# Side-chain swaps in a nanobody against a DUF4440 domain

The site on this DUF4440 domain-containing protein from Actinomycetes poses a problem of mixed chemistry. It is built mostly from β-strands, where acidic and basic side chains lie among hydrophobic ones. A binder must cover the nonpolar surface while leaving polar groups with either water or a hydrogen-bond partner.

Target sequence: MTTTDQRPVPSGTSTSSLAPQDPRSVEQLVAPVARRAVEIVRDMRPENSLSRLVTPEVGQHLARRAALTRRLRASTGYAPTRQLEVTGVRICVVNARTVEASCVLREPDRARFLAMRWELRHSGWRVTVLEIG

Starting nanobody (VHH) sequence: EVQLVESGGGVVQPGRSLRLSCAASGFTFSDYFMHWVRQAPGKGLEWIGNILSRGFTIYNPSLKSLVTISRDDSTNTLYLQMNSLRAEDTAIYYCARASFRGFFGPGGYAYWGKGTLVTVSS

The predicted pose of the binder on its target:
């Protein structure tokens, strides 16, 4: 009978050492995905850059909002701010396959929220609900 | 059809507390994130906070010591408790839910109530 090595992972470990299916692993994804979602809506990032992390339905919503931004730019010269700070990330593990998360989006003139539901799919964790205020 | 009806507004003196309610119908309330926003006279919309489907709350940092959001999924009701009210809290208060398409971009919540007016007056 062989004994399993129980030594801890070397220095630099954090939530990044969690198994990919562990719902707590979602926490480190929230801010990067929130930033990318806002950048897509502002038409500053390719619409498919989150395709592996969101459901097709969420991806379609982002694409429609990006198209609106392009139309406003074309008709009015509208240019969204490039500034964004993502802070206040919180998660709630609902169960082994579901995590809800939110954060604060800070822009020059206002604070907004971003809220997500993440669900574990065969292919990994996916955002199934995305809301920006 | 989705309906949100706010109530509990009125004229209150500074320093008092007030609890607003939002009655929801036409959707499975427990499945949705819910939000409170307000609009003071002549100002843009200000997000107050939200509550996720399991009761977890996130607040606008400038307001978080003054407000508490809660939900009762058995009665499909969202609540906003406000304490130590000041004249600057005078606003129309709205509850909101995202549409099927979400609400992305400036000022956009997909479903809104008609609002309830809170006037804080000495």
């Amino acid at each position: 009978m062989t004994t399993t090595d129980q030594r801890p992972v070397p220095s630099g470990t954090s939530t990044s050492s969690l198994a990919p299916q562990d719902p707590r692993s979602v926490e480190q994804l929230v801010a990067p995905v929130a930033r990318r979602a806002v950048e897509i809506v502002r038409d500053m990032r390719p619409e498919n850059s989150l395709s592996r992390l969101v459901t097709p339905e969420v991806g379609q919503h982002l694409a429609r909002r990006a198209a609106l931004t392009r139309r406003l730019r074309a008709s009015t010269g509208y240019a969204p701010t490039r500034q964004l700070e993502v802070t206040g990330v919180r998660i709630c593990v609902v169960n082994a396959r579901t995590v809800e998360a939110s954060c604060v989006l800070r822009e020059p003139d206002r604070a907004r929220f971003l809220a997500m539901r993440w669900e574990l799919r065969h292919s990994g964790w996916r955002v199934t609900v995305l809301e920006i205020g | 059809e989705v309906q949100l009806v706010e109530s509990g507004g009125g004229v209150v003196q500074p320093g008092r507390s007030l609890r607003l309610s939002c009655a929801a119908s036409g959707f499975t309330f427990s499945d949705y994130f819910m939000h409170w926003v307000r609009q003071a006279p002549g100002k843009g919309l200000e997000w107050i906070g939200n509550i996720l489907s399991r009761g977890f709350t996130i607040y606008n940092p400038s307001l978080k010591s003054l407000v508490t959001i809660s939900r009762d999924d058995s009665t499909n009701t969202l609540y906003l408790q406000m304490n130590s009210l000041r004249a600057e809290d005078t606003a129309i208060y709205y509850c909101a839910r995202a549409s099927f398409r979400g609400f992305f971009g400036p000022g956009g919540y997909a479903y809104w109530g008609k609002g309830t007016l809170v006037t804080v007056s000495s």

All structures and binding outcomes here are computational estimates, and none has been measured. Residues are numbered sequentially along each chain, without an antibody numbering scheme. Every swap is in the binder, and each candidate is made from and compared with the current lead, initially the starting nanobody.

## 1. A98Y

The CDR3 swap A98Y strengthens predicted binding. Alanine touches only target E131, whereas tyrosine reaches both E131 and I132, and binder R54 also gains contact with target C92. The larger side chain probably covers surface that a methyl group leaves open. This candidate becomes the current lead.

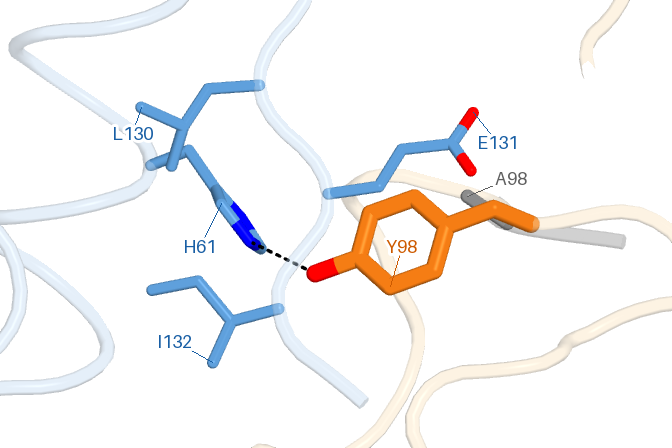
A98Y beside target H61, L130, E131 and I132, with the old side chain gray, the new one orange and target residues blue. Dashes in these pictures mark polar contacts in a single prediction; only those that persist from model to model count as bonds in the text.

## 2. L52Y/Y98E/G102M

Combining L52Y in CDR2 with Y98E/G102M in CDR3 gives a candidate that scores far below the current lead. Beforehand, binder L52 rests against target E100 and A101, binder Y98 against target E131 and I132, and binder G102 grazes target H61. The variant cannot be placed reliably, so its contacts are unknown. A glutamate near target E131 could be repelled, but its effect cannot be separated from those of the other swaps.

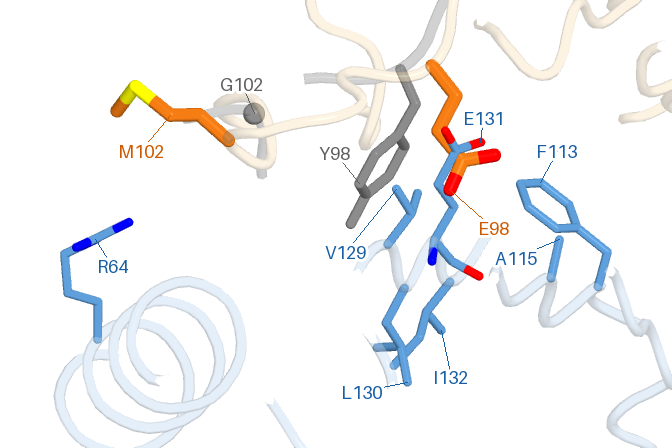
Y98E/G102M laid onto the earlier design's pose, with target R64, F113, E131 and I132 among the residues drawn.

## 3. L52M

With L52M in CDR2, predicted binding is stronger. Leucine contacts target E100 and A101, while methionine meets target R90, A101 and S102. The nanobody shifts position: its R54 gains a hydrogen bond to the backbone of target V94, and its F33 loses contact with target E131. An unbranched, flexible hydrophobic chain may fit these strands more easily, although the repositioning could also contribute. M52 is carried forward with Y98.

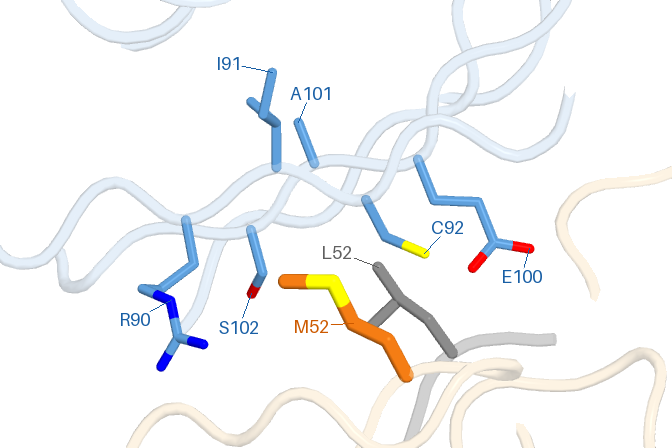
L52M among target R90, I91, C92, E100, A101 and S102.

## 4. F33Y/F100G/R101P

Predicted binding is much weaker when F33Y in CDR1 accompanies F100G/R101P in CDR3. In the current lead, binder F33 lies against target E100, A101 and A115, binder F100 covers target R117 and V129, and binder R101 only brushes that valine. No dependable arrangement emerges for the variant. Glycine removes a ring and loosens the loop, proline constrains it, and tyrosine adds a polar group to the interface; any of these could matter.

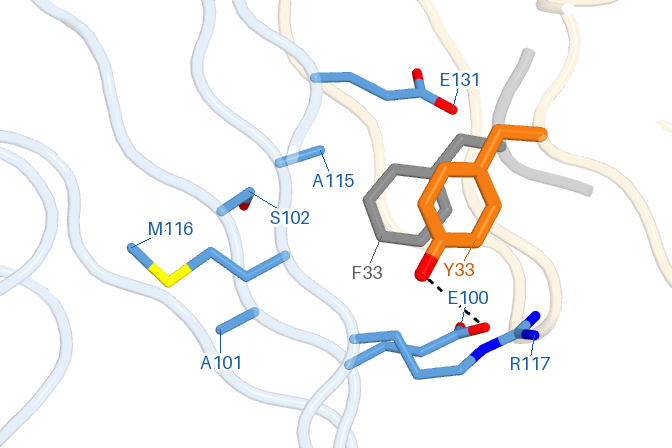
F33Y with nearby target residues, including E100, A101, A115 and M116.

## 5. M52T/F100R/F104A

The candidate carrying M52T in CDR2 and F100R/F104A in CDR3 scores far below the current lead. It gives up the methionine that meets target R90, A101 and S102, the ring beside target R117 and V129, and a ring that only skims target H61. The new complex is too uncertain to interpret. Threonine may be too short, and arginine may be repelled by target R117, but neither explanation is isolated here.

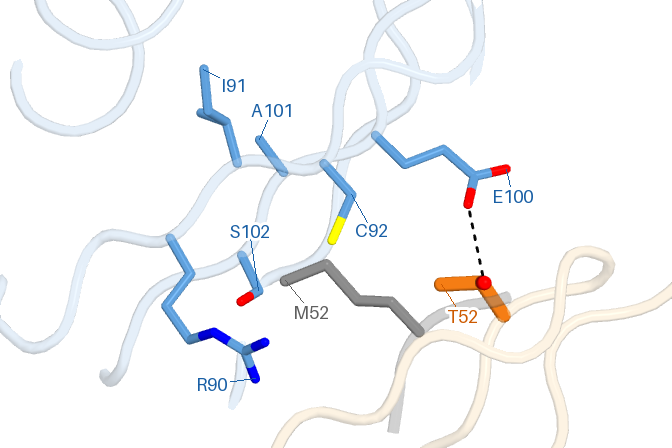
M52T beside target R90 to C92 and E100 to S102.

## 6. R54Y

R54Y, in CDR2, makes predicted binding much weaker. Arginine lies along target C92 and V94 and hydrogen-bonds to the V94 backbone. Tyrosine touches target V94 and E100 without that bond, and the nanobody moves. Binder N50 and S53 lose their hydrogen bonds to target S102 and E100, respectively, and binder M52 leaves target R90.

In exchange, binder F33 reaches target E131, and binder Y98 hydrogen-bonds to target R65 and the I132 backbone. These gains apparently do not offset the disruption across CDR2.

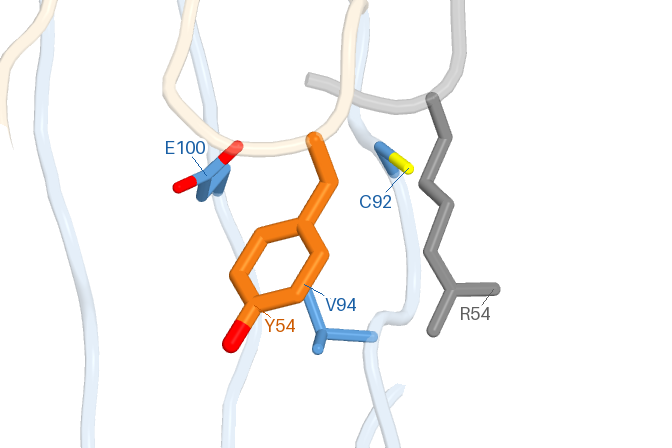
R54Y with target C92, V94 and E100.

## 7. Y98L

The CDR3 swap Y98L scores below the current lead. At this stage tyrosine contacts target F113 and E131, and leucine keeps the same partners. Elsewhere, the backbone of binder T57 loses its hydrogen bond to target R90. A broad aromatic ring may fit beside target F113 better than a branched aliphatic chain, though the local contacts alone do not explain the difference.

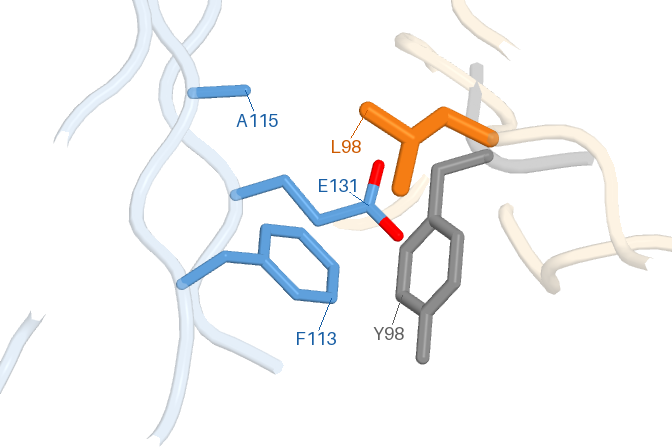
Y98L next to target F113, A115 and E131.

## 8. M52N

After the single CDR2 swap M52N, predicted binding is far weaker. Methionine spans target R90, A101 and S102, whereas the asparagine variant has no trustworthy placement. Asparagine is shorter, and its amide is costly to bury without hydrogen-bond partners. The result suggests that this position needs nonpolar reach despite its polar neighbours.

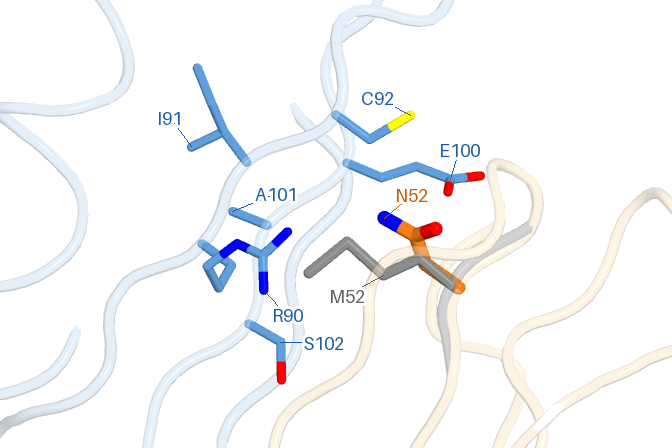
M52N laid onto the earlier design's pose, near target R90 to C92 and E100 to S102.

## 9. F56D/Y98I/F100L

Together, F56D in CDR2 and Y98I/F100L in CDR3 score far below the current lead. Binder F56 rests on target R90 and C92, while aspartate scarcely reaches target I91 and C92. Binder I98 keeps contact with target E131 but not F113, and binder L100 only grazes target R117 and V129, which phenylalanine had covered.

Binder Y109 picks up target F113, but the backbone hydrogen bond from binder T57 to target R90 disappears. Thinner packing at several sites is a plausible cause, with no single swap identifiably responsible.

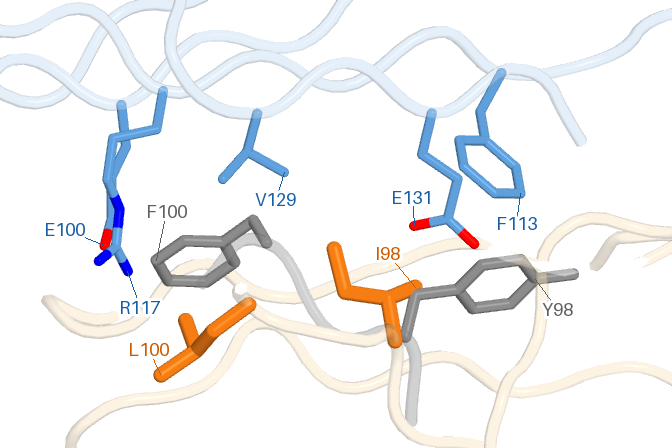
Y98I/F100L with target E100, F113, R117, V129 and E131.

## 10. M52F

M52F in CDR2 leaves predicted binding much weaker. The modelled complex is too unreliable to show what replaces methionine's contacts with target R90, A101 and S102. Because phenylalanine is also hydrophobic, nonpolar character alone seems insufficient. A rigid ring may fit poorly where a slender chain can bend.

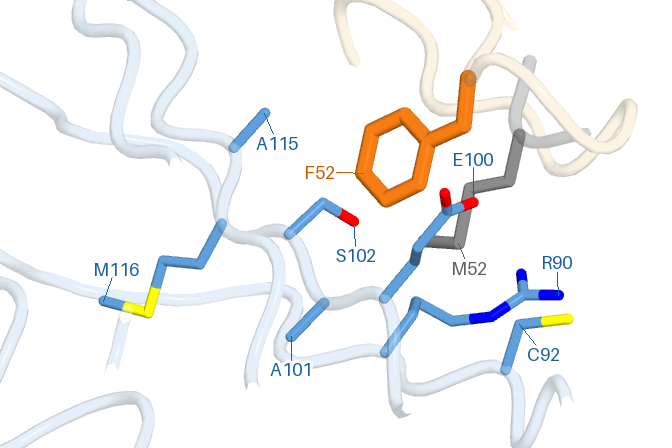
M52F amid target residues including R90, E100, A101 and S102.

## 11. F56V/T57A/F104Y

With F56V/T57A in CDR2 and F104Y in CDR3, predicted binding is much stronger. Valine retains phenylalanine's contacts with target R90 and C92. Alanine preserves the hydrogen bond to target R90, which uses the binder backbone and so does not require threonine's hydroxyl. Binder F104 had only brushed target H61, and tyrosine there has no persistent partner.

Elsewhere, binder F33 gains target E131 and binder M52 gains target I91. Smaller side chains may let CDR2 settle more closely, but the individual contributions are unresolved. All three swaps enter the current lead.

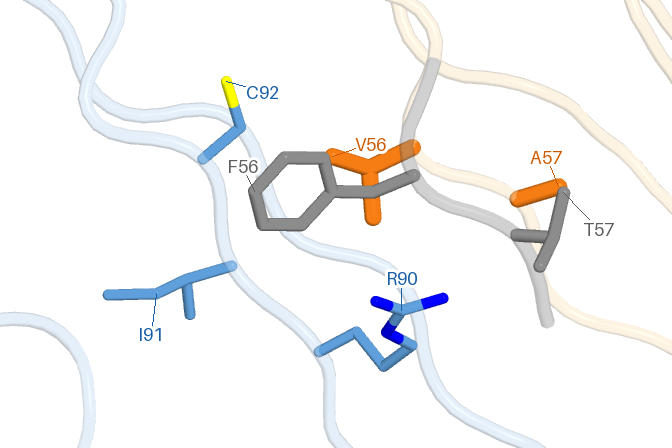
F56V/T57A alongside target R90, I91 and C92.

## 12. M52F/S53T/G107Y

This candidate pairs M52F/S53T in CDR2 with G107Y in CDR3 and scores far below the current lead. Phenylalanine keeps methionine's contacts with target I91, E100, A101 and S102, but trades R90 for C92. Threonine retains serine's hydrogen bonding to target E100 and also presses against it. Tyrosine rests on target G133, where glycine had skimmed I132 and G133.

Binder I58 gains target V104, while binder V56 loses target R90. Reduced packing around that arginine may matter. The outcome agrees with that of M52F alone, although the other swaps could contribute.

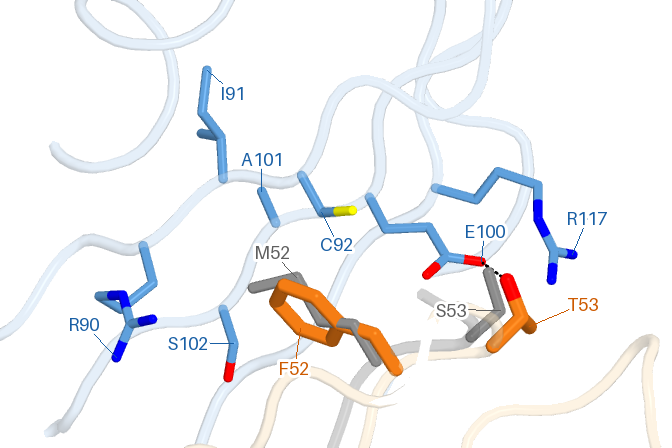
M52F/S53T with target residues including R90, I91, C92, E100 and S102.

## 13. S53Y

Predicted binding is weaker with S53Y in CDR2. Serine hydrogen-bonds to target E100 through both its backbone and its side chain. Tyrosine keeps only the backbone bond and leans against target C92 and V94. Meanwhile, binder M52 loses target I91 and binder R54 loses target V94. The ring probably displaces its neighbours while carrying its hydroxyl too far out to replace serine's.

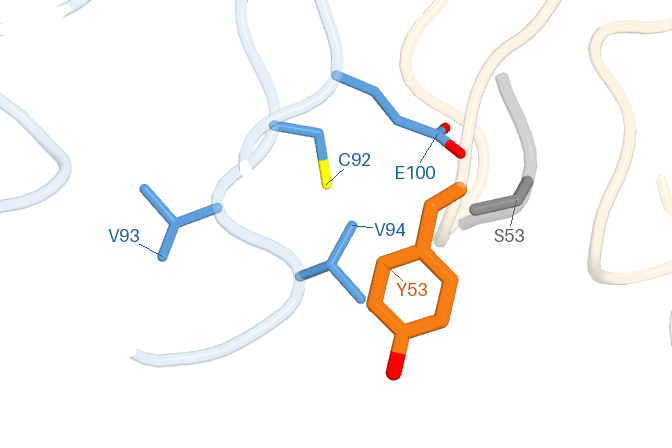
S53Y near target C92, V93, V94 and E100.

## 14. F103Y

The CDR3 swap F103Y leaves predicted binding essentially unchanged. Neither ring makes lasting contact with the target, which is consistent with an added hydroxyl having little effect. Binder Y98 loses contact with target F113 at no evident cost. The swap is not carried forward.

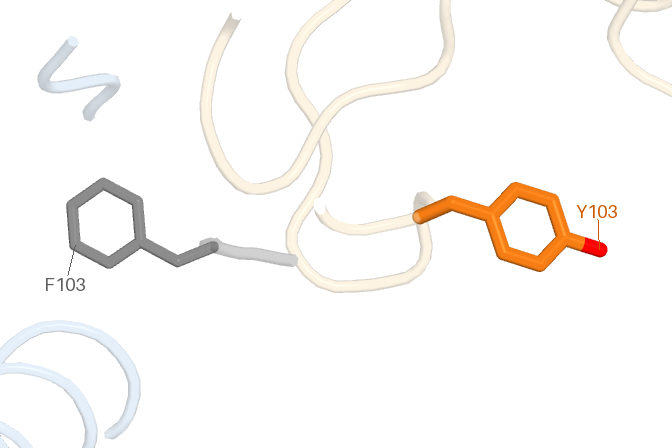
F103Y with the old binder laid onto the new pose and no target residue close enough to draw.

## 15. F33Y

On its own, F33Y in CDR1 scores far below the current lead. Phenylalanine contacts target E100, A115, M116 and E131. Tyrosine contacts target E100, A101 and A115 and hydrogen-bonds to the backbones of target A101 and M116, but binder H35 loses its hydrogen bond to target E131. The new bonds may not repay that loss and the cost of stripping water from the hydroxyl.

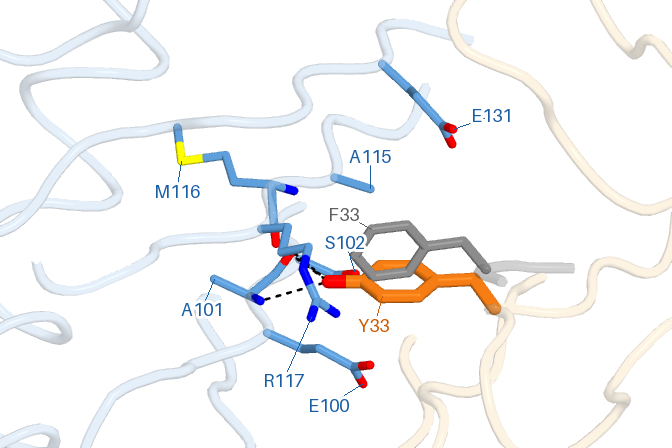
F33Y surrounded by target E100, A101, S102, A115, M116, R117 and E131.

## The resulting design and the target's preferences

Candidate 11 is the best overall. It carries L52M/F56V/T57A/A98Y/F104Y, its predicted binding is much stronger than that of the start, and its interface is modelled with confidence.

Final sequence: EVQLVESGGGVVQPGRSLRLSCAASGFTFSDYFMHWVRQAPGKGLEWIGNIMSRGVAIYNPSLKSLVTISRDDSTNTLYLQMNSLRAEDTAIYYCARYSFRGFYGPGGYAYWGKGTLVTVSS

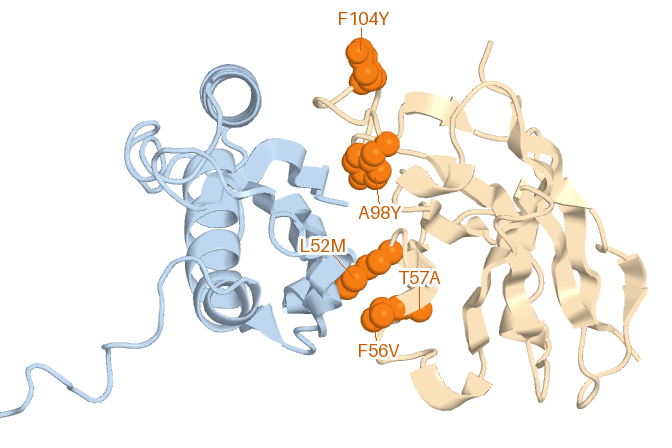
The whole final complex, with the target pale blue, the binder pale orange and the side chains that differ from the start as orange spheres.

The predictions favor a CDR2 that lies closely along target R90 to V94 and E100 to C103. Binder position 52 does best with flexible, hydrophobic methionine, and position 53 with a small hydrogen-bonding serine facing target E100. Arginine is preferred to tyrosine at 54. Valine and alanine suit 56 and 57, preserving contact with target R90, though they are assessed only together with F104Y.

Across the rest of the site, the predictions favor tyrosine at binder 98, beside target F113, E131 and I132, and phenylalanine at binder 33, over target A115 and M116. Binder F100 contacts target V129 but is changed only in combinations. Binder D31, H35 and N50 supply hydrogen bonds, and W47, I58, P61 and Y109 supply packing, with no alternatives examined.

The modelled outcomes argue against aromatic or short polar residues at binder 52, tyrosine at 33, 53 or 54, and alanine or leucine at 98. They favor side chains that fill the available space while preserving the hydrogen bonds to target R90, E100 and E131.